The target here is the thiamine biosynthesis protein ThiS from Chloroflexota, possibly only one domain of it. ThiS is a small sulfur carrier with a ubiquitin-like fold, and it takes part in making the thiazole ring of thiamine.

Target sequence: MIRLVVNGKDIEMNEGTSVNDLIESYNLDTKFIAVGYNGDVIKKEDYQSTLLQDSDFVELVKPVGGG

The binder is a nanobody, and its site on ThiS has two main parts. One is a strand carrying Lys9, Asp10, Ile11, Glu12 and Met13, with Arg3 on another strand nearby. The other is a helix carrying Asp21, Leu22, Glu24, Ser25 and Tyr26, with Asn27 in the loop just after it. So the surface offers a greasy patch (Ile11, Met13, Leu22), an aromatic ring (Tyr26) and several charges.

Starting nanobody: QVQLVESGGGLVQAGGSLRLSCAASGRTDEIHLMGWFRQAPGKEREIVGAITSKHDIVYYADSVRGRVTISRDYAQNTVYLQMNSLKPEDTAVYYCAATERRGSVDKFDPEDVDYWGQGTQVTVSS

Structure prediction before any mutation:
């Protein structure tokens, strides 16, 4: 298990979990989300290849306007 | 259509450990989150922690963080709560909970719960 911060909360998950896996587990649509990864915005094409690490900092942001 | 059965509660001395089990049966394929809540005498039911059905994303409440571990056995449809370094304030009825509602693992509220177990008593003596 690795431990990281997601939207300001301490969250644990298995080693090898990708950003895409996290988005899927929260039932978020990859077309309508912005992802901050350790201070950098990453693009949808990188979600599957970006493996989360211990002590990472992730922001999952939905567009303003309630949907 | 989903039944949850808790086991593993009991009496333990402060500093001790217990492992609770929650066996899920029925149509479990639509469950999004499972987790554990507890209710101490005279208090409201509060979350202990939760786990997602996909990718085992886990959240722990601050009051238990570092002392509990949630894990899953997919073959037996069972979720475990390992509790260590138990304190008298951990005394409560512990409830297994499940929901089909999607969302962040850290936002599992009692009003979102679709299925409750009957609860198992944990008593921590000083």
């Amino acid at each position: 298990m690795i431990r990281l911060v997601v939207n300001g909360k301490d969250i644990e998950m298995n080693e090898g979990t990708s950003v895409n896996d996290l988005i899927e587990s929260y039932n978020l649509d990859t077309k309508f989300i912005a992802v901050g990864y350790n201070g950098d915005v990453i693009k949808k094409e990188d979600y599957q290849s970006t493996l989360l690490q211990d002590s990472d900092f992730v922001e999952l942001v939905k567009p303003v306007g309630g949907g | 259509q989903v039944q949850l059965v808790e086991s593993g509660g009991g009496l333990v001395q402060a500093g001790g450990s217990l492992r609770l089990s929650c066996a899920a049966s029925g149509r479990t394929d639509e469950i999004h989150l499972m987790g554990w809540f507890r209710q101490a005498p005279g208090k409201e039911r509060e979350i202990v922690g939760a786990i997602t059905s996909k990718h085992d994303i886990v959240y722990y409440a601050d009051s238990v963080r570092g002392r509990v571990t949630i894990s899953r056995d997919y073959a037996q449809n069972t979720v475990y709560l390992q509790m260590n370094s138990l304190k008298p304030e951990d005394t409560a009825v512990y409830y297994c909970a499940a929901t089909e509602r999607r969302g962040s693992v850290d936002k599992f509220d009692p009003e979102d719960v679709d299925y409750w177990g009957q609860g198992t008593q944990v008593t921590v003596s000083s």

Residues are numbered sequentially along each chain as shown, not by an antibody scheme. Every structure and every outcome below is computed; nobody has measured any of it.

In the starting model, CDR2 does much of the work. The binder's Ile57 sits against the target's Met13 and Leu22, Lys54 forms a salt bridge with Glu24, His55 hydrogen-bonds to Glu24, and the backbone of Val58 pairs with that of Glu12. Framework residue Arg65 has a salt bridge with Asp10. From CDR3, Arg102 meets Asn27, Ser104 and Val105 meet Tyr26, and Asp106 lies against Lys9. Each variant below is compared with the best design so far, the baseline.

The first variant is Thr52Arg plus Val58Ile, both in CDR2, and its predicted affinity is lower. In the baseline, Thr52 touches the target's Ser25 and Val58 touches Met1 while pairing with Glu12. The model places neither new side chain reliably, so the contacts can't say which mutation is responsible. The baseline stays.

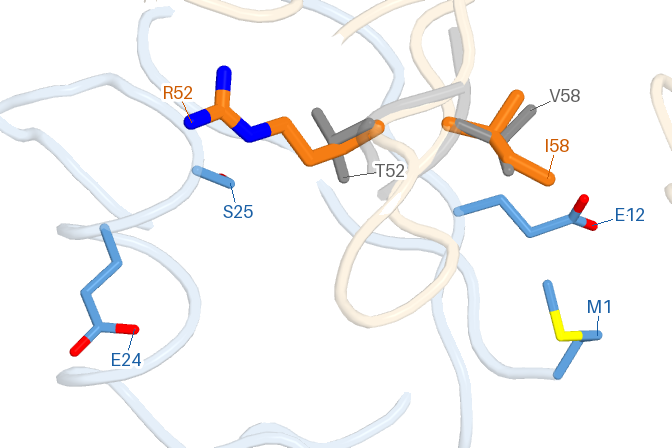
Thr52Arg and Val58Ile near target residues Met1, Glu12, Glu24 and Ser25, with the old side chains gray, the new ones orange and the target's residues blue. In every panel, a dashed line is a polar contact in that particular model; the text goes by what most predictions agree on, which may be fewer bonds.

Next comes Arg102Gly in CDR3, and predicted affinity increases by a large margin. Arg102 lies against the target's Asn27; Gly102 only grazes Tyr26 and Asn27, and the binder's Arg65 also loses its contact with Arg3. The variant wins while touching less, which the contacts don't explain. Gly102 joins the baseline.

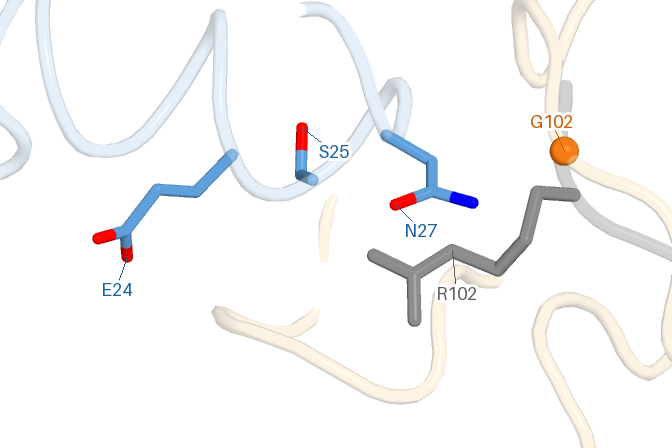
Arg102Gly near target residues Glu24, Ser25 and Asn27.

His55Tyr plus Ile57Met changes two CDR2 positions together, and predicted affinity decreases sharply. Tyr55 hydrogen-bonds to the target's Asp21 and Glu24 and reaches Met13 and Thr17. Met57 gains Ile11 and Tyr26 but gives up Leu22, and the binder's Tyr60 loses Glu12. The losses may matter more than the gains, but the pair can't be separated here. The baseline is unchanged.

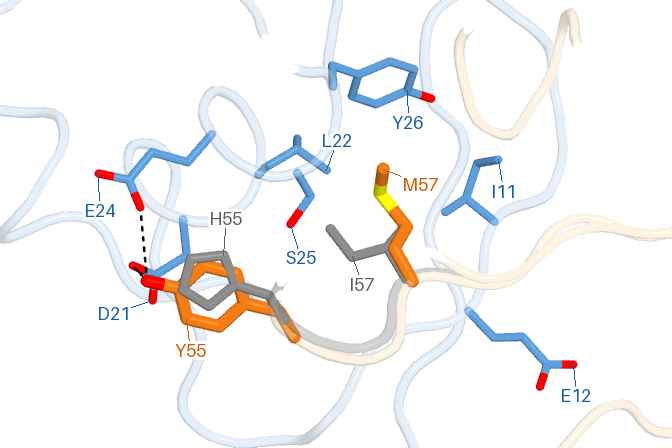
Ile57Met and His55Tyr near target residues Ile11, Glu12, Asp21, Leu22, Glu24, Ser25 and Tyr26.

His32Arg in CDR1 plus Val58His in CDR2 is predicted to be strongly deleterious. His32 only brushes the target's Asn27, whereas Arg32 rests fully against it. His58 keeps the backbone pairing with Glu12 and adds side-chain contact with Met1 and Glu12. Contacts are gained on paper, so they don't account for the drop. Neither mutation is kept.

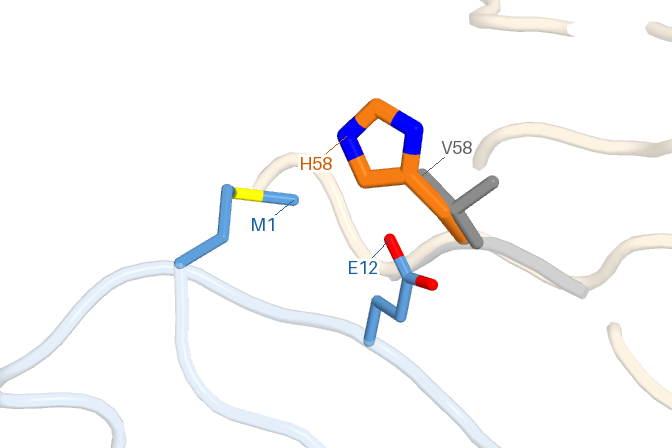
Val58His near target residues Met1 and Glu12.

Ile57Met on its own is the next variant, and its predicted affinity is lower, though the fall is smaller than when it came with His55Tyr. Met57 touches the same three target residues as Ile57 did: Met13, Leu22 and Ser25. Asp106 even gains contacts, with Lys9 and Tyr26. Methionine is hydrophobic too, so the likelier problem is its longer, more flexible shape, but that is an inference. Ile57 stays.

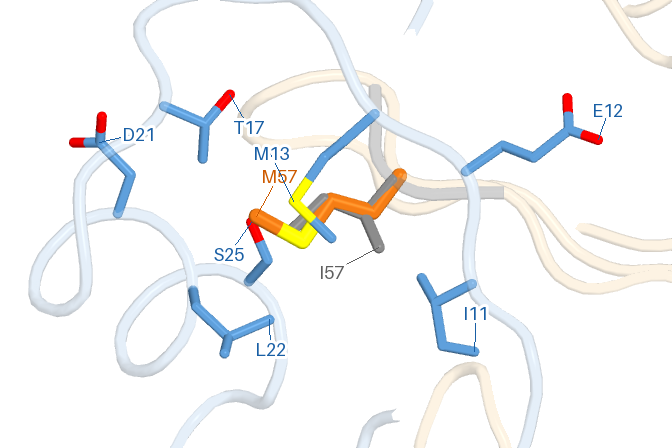
Ile57Met near target residues Ile11, Glu12, Met13, Thr17, Asp21, Leu22 and Ser25.

Ile57Glu plus Gly102Glu puts two acids on the binder, and predicted affinity falls a long way. Neither glutamate has a reliable position in the model. A plausible reason is that a charged residue at 57 suits the greasy Met13 and Leu22 poorly, and the target's Glu24 is also close to this surface. The two mutations aren't separated, and the baseline holds.

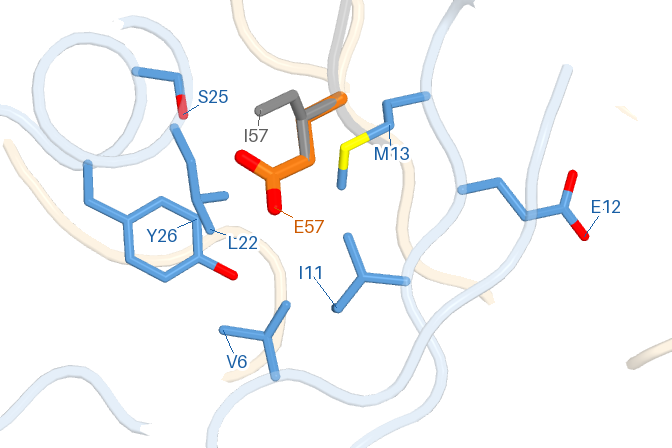
Ile57Glu laid onto the earlier design's pose, near target residues Val6, Ile11, Glu12, Met13, Leu22, Ser25 and Tyr26.

Val58Ile returns, this time alone, and is predicted to be neutral. The backbone pairing with the target's Glu12 is the same before and after, and the two side chains are similar in size and greasiness. This hints that Thr52Arg did the harm in the first variant, although the baseline then still had Arg102. Val58 is retained.

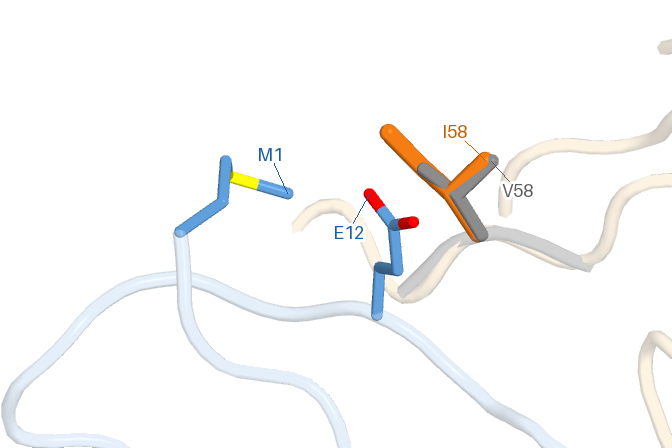
Val58Ile near target residues Met1 and Glu12.

With His55Asn plus Gly102Asn, predicted affinity is far lower. His55 touches the target's Asp21 and hydrogen-bonds to Glu24; the shorter Asn55 only skims Asn14 and Asp21. Asn102 makes little contact with Asn27. New contacts appear elsewhere, including a backbone pairing between Val105 and Ser25, but they don't rescue the variant. Losing the Glu24 bond may contribute, with Asn102 as an untested partner. The baseline is as before.

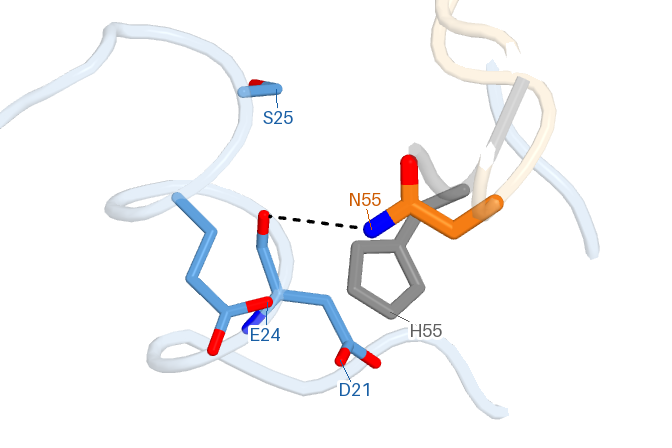
His55Asn near target residues Asp21, Glu24 and Ser25.

Asp56Asn plus Ile57Asp is another CDR2 pair, and it is predicted to be highly deleterious. Asp56 has only slight contact with the target, around Met1, Glu12, Met13 and Asn14, while Ile57 is well buried against Met13, Leu22 and Ser25. Neither replacement settles into a trustworthy position. A short, charged aspartate is probably a poor substitute for isoleucine on that greasy patch, though Asn56 could also play a part. Both mutations are dropped.

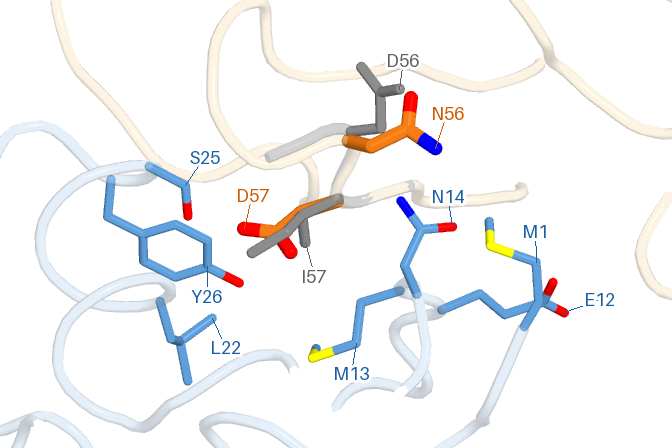
Ile57Asp and Asp56Asn laid onto the earlier design's pose, near target residues Met1, Glu12, Met13, Asn14, Leu22, Ser25 and Tyr26.

His32Trp in CDR1 plus Ser104Gly in CDR3 gives a variant whose predicted affinity is higher. His32 barely meets the target; Trp32 lies against Ser25 and Asn27 and hydrogen-bonds to the backbone of Ser25. Gly104 gives up most of the serine's contact with Tyr26, while Asp106 gains a hydrogen bond to that same tyrosine. Trp32's large aromatic surface is a reasonable explanation, but the two mutations are never tested apart. Both enter the baseline.

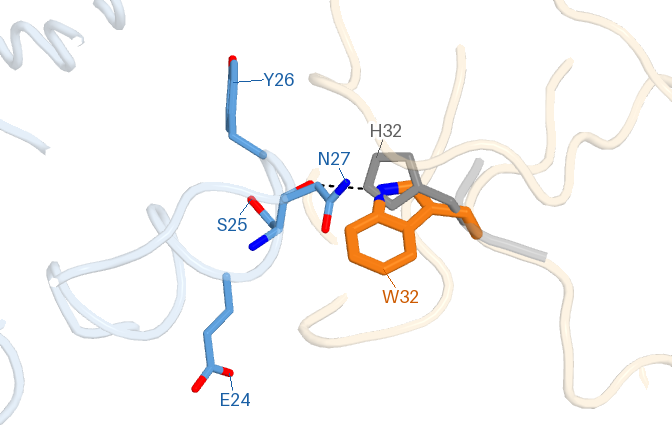
His32Trp near target residues Glu24, Ser25, Tyr26 and Asn27.

For Val58Pro plus Gly103Arg, predicted affinity drops steeply. Val58 pairs through its backbone with the target's Glu12, and Gly103 lies loosely near Ser25, Tyr26 and Asn27. The model is unsure of both new residues. Proline has no backbone N–H to give, so it may well disrupt that pairing, but Arg103 can't be cleared of blame. The baseline carries on unchanged.

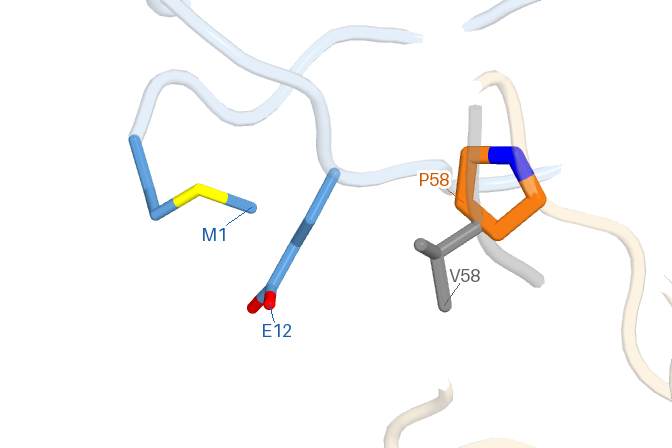
Val58Pro near target residues Met1 and Glu12.

Gly104Ala, a single mutation in CDR3, is predicted to be neutral. Ala104 gains contact with the target's Tyr26, Thr52 touches Ser25 again and Val105 returns to Tyr26. Against that, Asp106 loses both its hydrogen bond to Tyr26 and its packing there. Gains and losses seem to cancel. Gly104 stays.

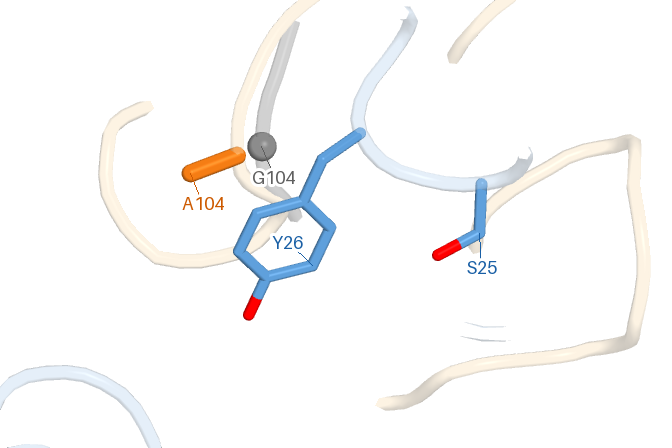
Gly104Ala near target residues Ser25 and Tyr26.

Ile57Gln plus Gly103Leu is a variant with lower predicted affinity. Gln57 makes hydrogen bonds to the target's Ser25 and Tyr26 but leaves Leu22, and Leu103 finds no lasting contact. Elsewhere, Trp32 loses its bond to the Ser25 backbone, Val105 leaves Ile11 and Asp106 loses its bond to Tyr26. Polar Gln57 may be a weaker match for the greasy patch, though Leu103 shares the suspicion. The baseline keeps Ile57 and Gly103.

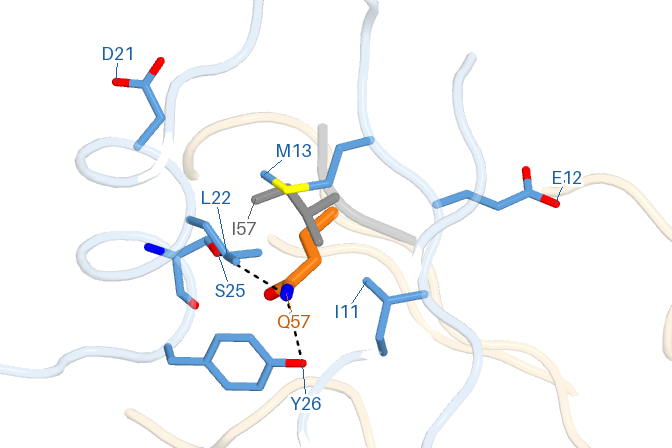
Ile57Gln near target residues Ile11, Glu12, Met13, Asp21, Leu22, Ser25 and Tyr26.

Asp106Met in CDR3 comes alone, and predicted affinity decreases drastically. Asp106 lies against the target's Lys9, Ile11 and Tyr26 and hydrogen-bonds to Tyr26. The model doesn't place Met106 with any confidence. Methionine has no negative charge to offer Lys9, which is a likely part of the loss. Asp106 remains.

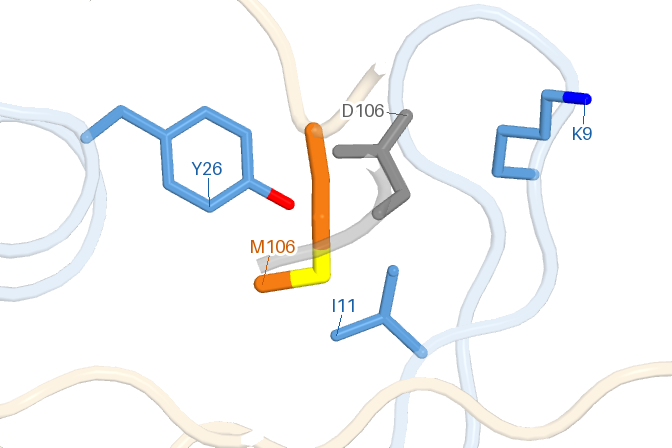
Asp106Met near target residues Lys9, Ile11 and Tyr26.

Gly102Lys plus Gly104Pro is predicted to be neutral. Lys102 now rests on the target's Asn27 and Pro104 on Tyr26, while Val105 swaps Ile11 for Tyr26. Trp32 loses its bond to the Ser25 backbone and Asp106 its bond to Tyr26. The new contacts appear to offset the lost ones, and the baseline keeps both glycines.

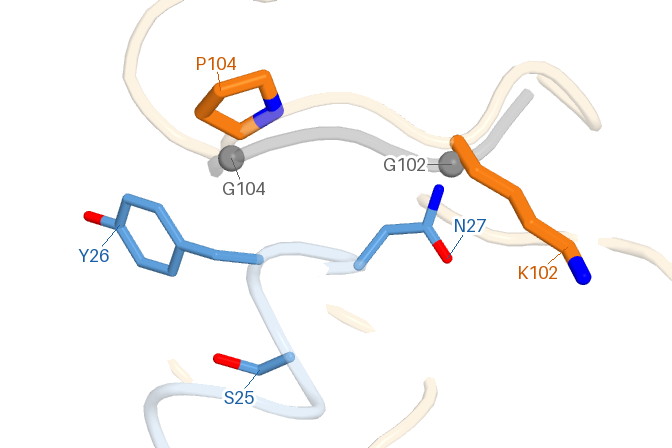
Gly102Lys and Gly104Pro near target residues Ser25, Tyr26 and Asn27.

In Asp56Glu plus Gly104Glu, both new residues are acids, and predicted affinity is lower. Glu56 hydrogen-bonds to the target's Asn14 and Glu104 sits against Tyr26. However, Arg65 loses its salt bridge with Asp10, and Asp106 loses its bond to Tyr26. The broken salt bridge is a sensible suspect, but the model doesn't show which glutamate is behind it. Neither is adopted.

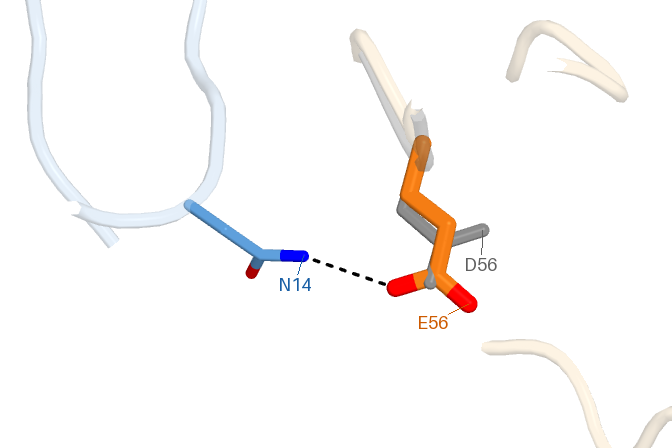
Asp56Glu near target residue Asn14.

Ile57Tyr plus Asp106Tyr places two aromatics at well-buried positions, and it is predicted to be severely deleterious. Neither tyrosine gets a dependable position. Tyr106, like Met106 earlier, lacks the negative charge that can face the target's Lys9; Tyr57 is bulkier than isoleucine and may fit poorly beside Met13 and Leu22. Their shares can't be divided. The baseline survives intact.

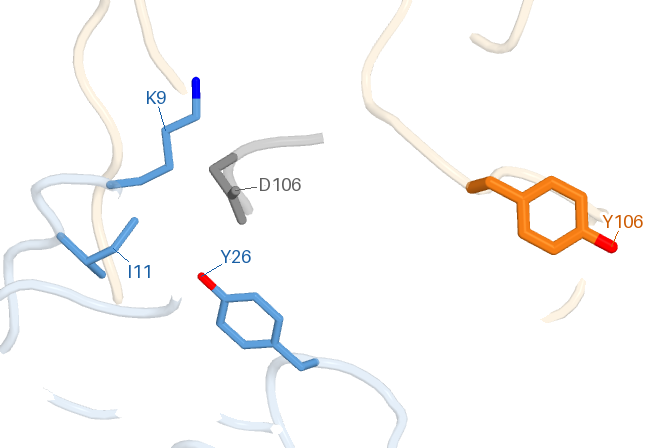
Asp106Tyr laid onto the earlier design's pose, near target residues Lys9, Ile11 and Tyr26.

Gly102Leu tests position 102 by itself, and its predicted affinity is much lower. Leu102 does lie against the target's Asn27, but Asp106 loses its packing on Tyr26, and Arg65 comes close to the like-charged Arg3. A greasy side chain beside a polar asparagine gains little, which may be part of the reason. Gly102 is kept.

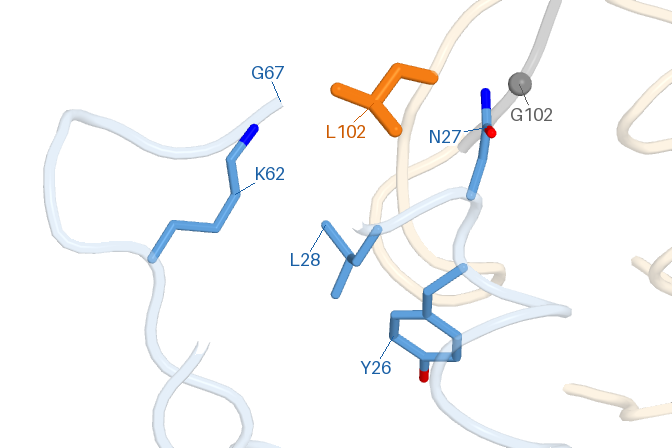
Gly102Leu near target residues Tyr26, Asn27, Leu28, Lys62 and Gly67.

His55Tyr comes back, now with Lys107Glu in CDR3, and predicted affinity increases. Tyr55 hydrogen-bonds to both Asp21 and Glu24 on the target, where His55 bonded only to Glu24, and the binder's Lys54 regains a salt bridge with Glu24. Glu107 passes near Tyr26 and Lys62, where Lys107 had no lasting contact. Tyrosine's larger polar-tipped ring is a fair explanation, but Glu107's share is unknown. Both mutations join the baseline.

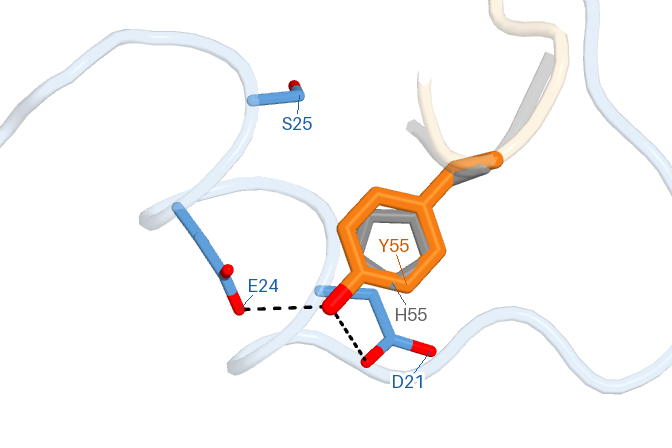
His55Tyr near target residues Asp21, Glu24 and Ser25.

That is the last variant, so this baseline is the best design of the run. It differs from the start by His32Trp, His55Tyr, Arg102Gly, Ser104Gly and Lys107Glu, and its predicted affinity is far higher than the starting nanobody's.

Final nanobody: QVQLVESGGGLVQAGGSLRLSCAASGRTDEIWLMGWFRQAPGKEREIVGAITSKYDIVYYADSVRGRVTISRDYAQNTVYLQMNSLKPEDTAVYYCAATERGGGVDEFDPEDVDYWGQGTQVTVSS

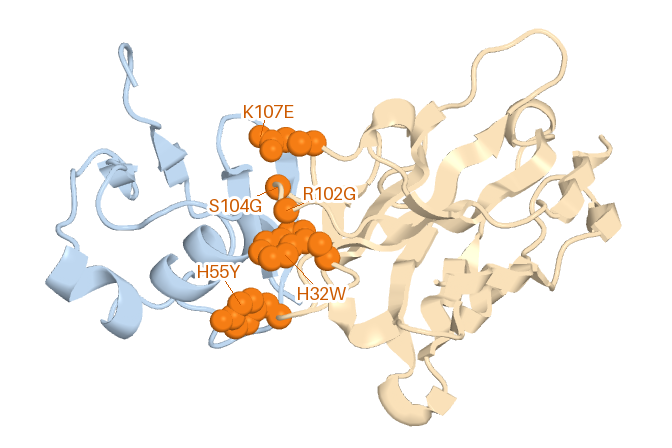
The whole final complex, with the target pale blue, the binder pale orange and the side chains that differ from the start shown as orange spheres.

What does this target want from a binder, as far as the predictions go? They favor a compact, greasy side chain at 57, against Met13 and Leu22. Isoleucine beats methionine there in a clean test, and Glu, Asp, Gln and Tyr all appear in losing pairs. At 58 they favor a residue that keeps the backbone pairing with Glu12: Val and Ile are equivalent, while Pro and His each fall in a losing pair. At 106 they favor aspartate, near Lys9 and Tyr26; Met fails alone, and Tyr fails alongside Tyr57.

Facing the helix, they favor Lys54 for its salt bridge with Glu24, and tyrosine at 55 for Asp21 and Glu24, with the caution that Tyr55 loses when paired with Met57 and wins when paired with Glu107. An aromatic at 32, over Ser25 and Asn27, looks promising, but Trp32 was only tried with Gly104. Arg65 is worth protecting for its salt bridge with Asp10, though it was never mutated.

In CDR3, more contact isn't automatically better. Glycine at 102 is strongly favored over arginine and leucine, yet lysine is tolerated alongside Pro104. Position 104 accepts Gly or Ala equally, and Pro in that same lysine pair. What to avoid, then, is charge or extra bulk against the Met13 and Leu22 patch, loss of the acid at 106, and filling position 102 just to gain a contact.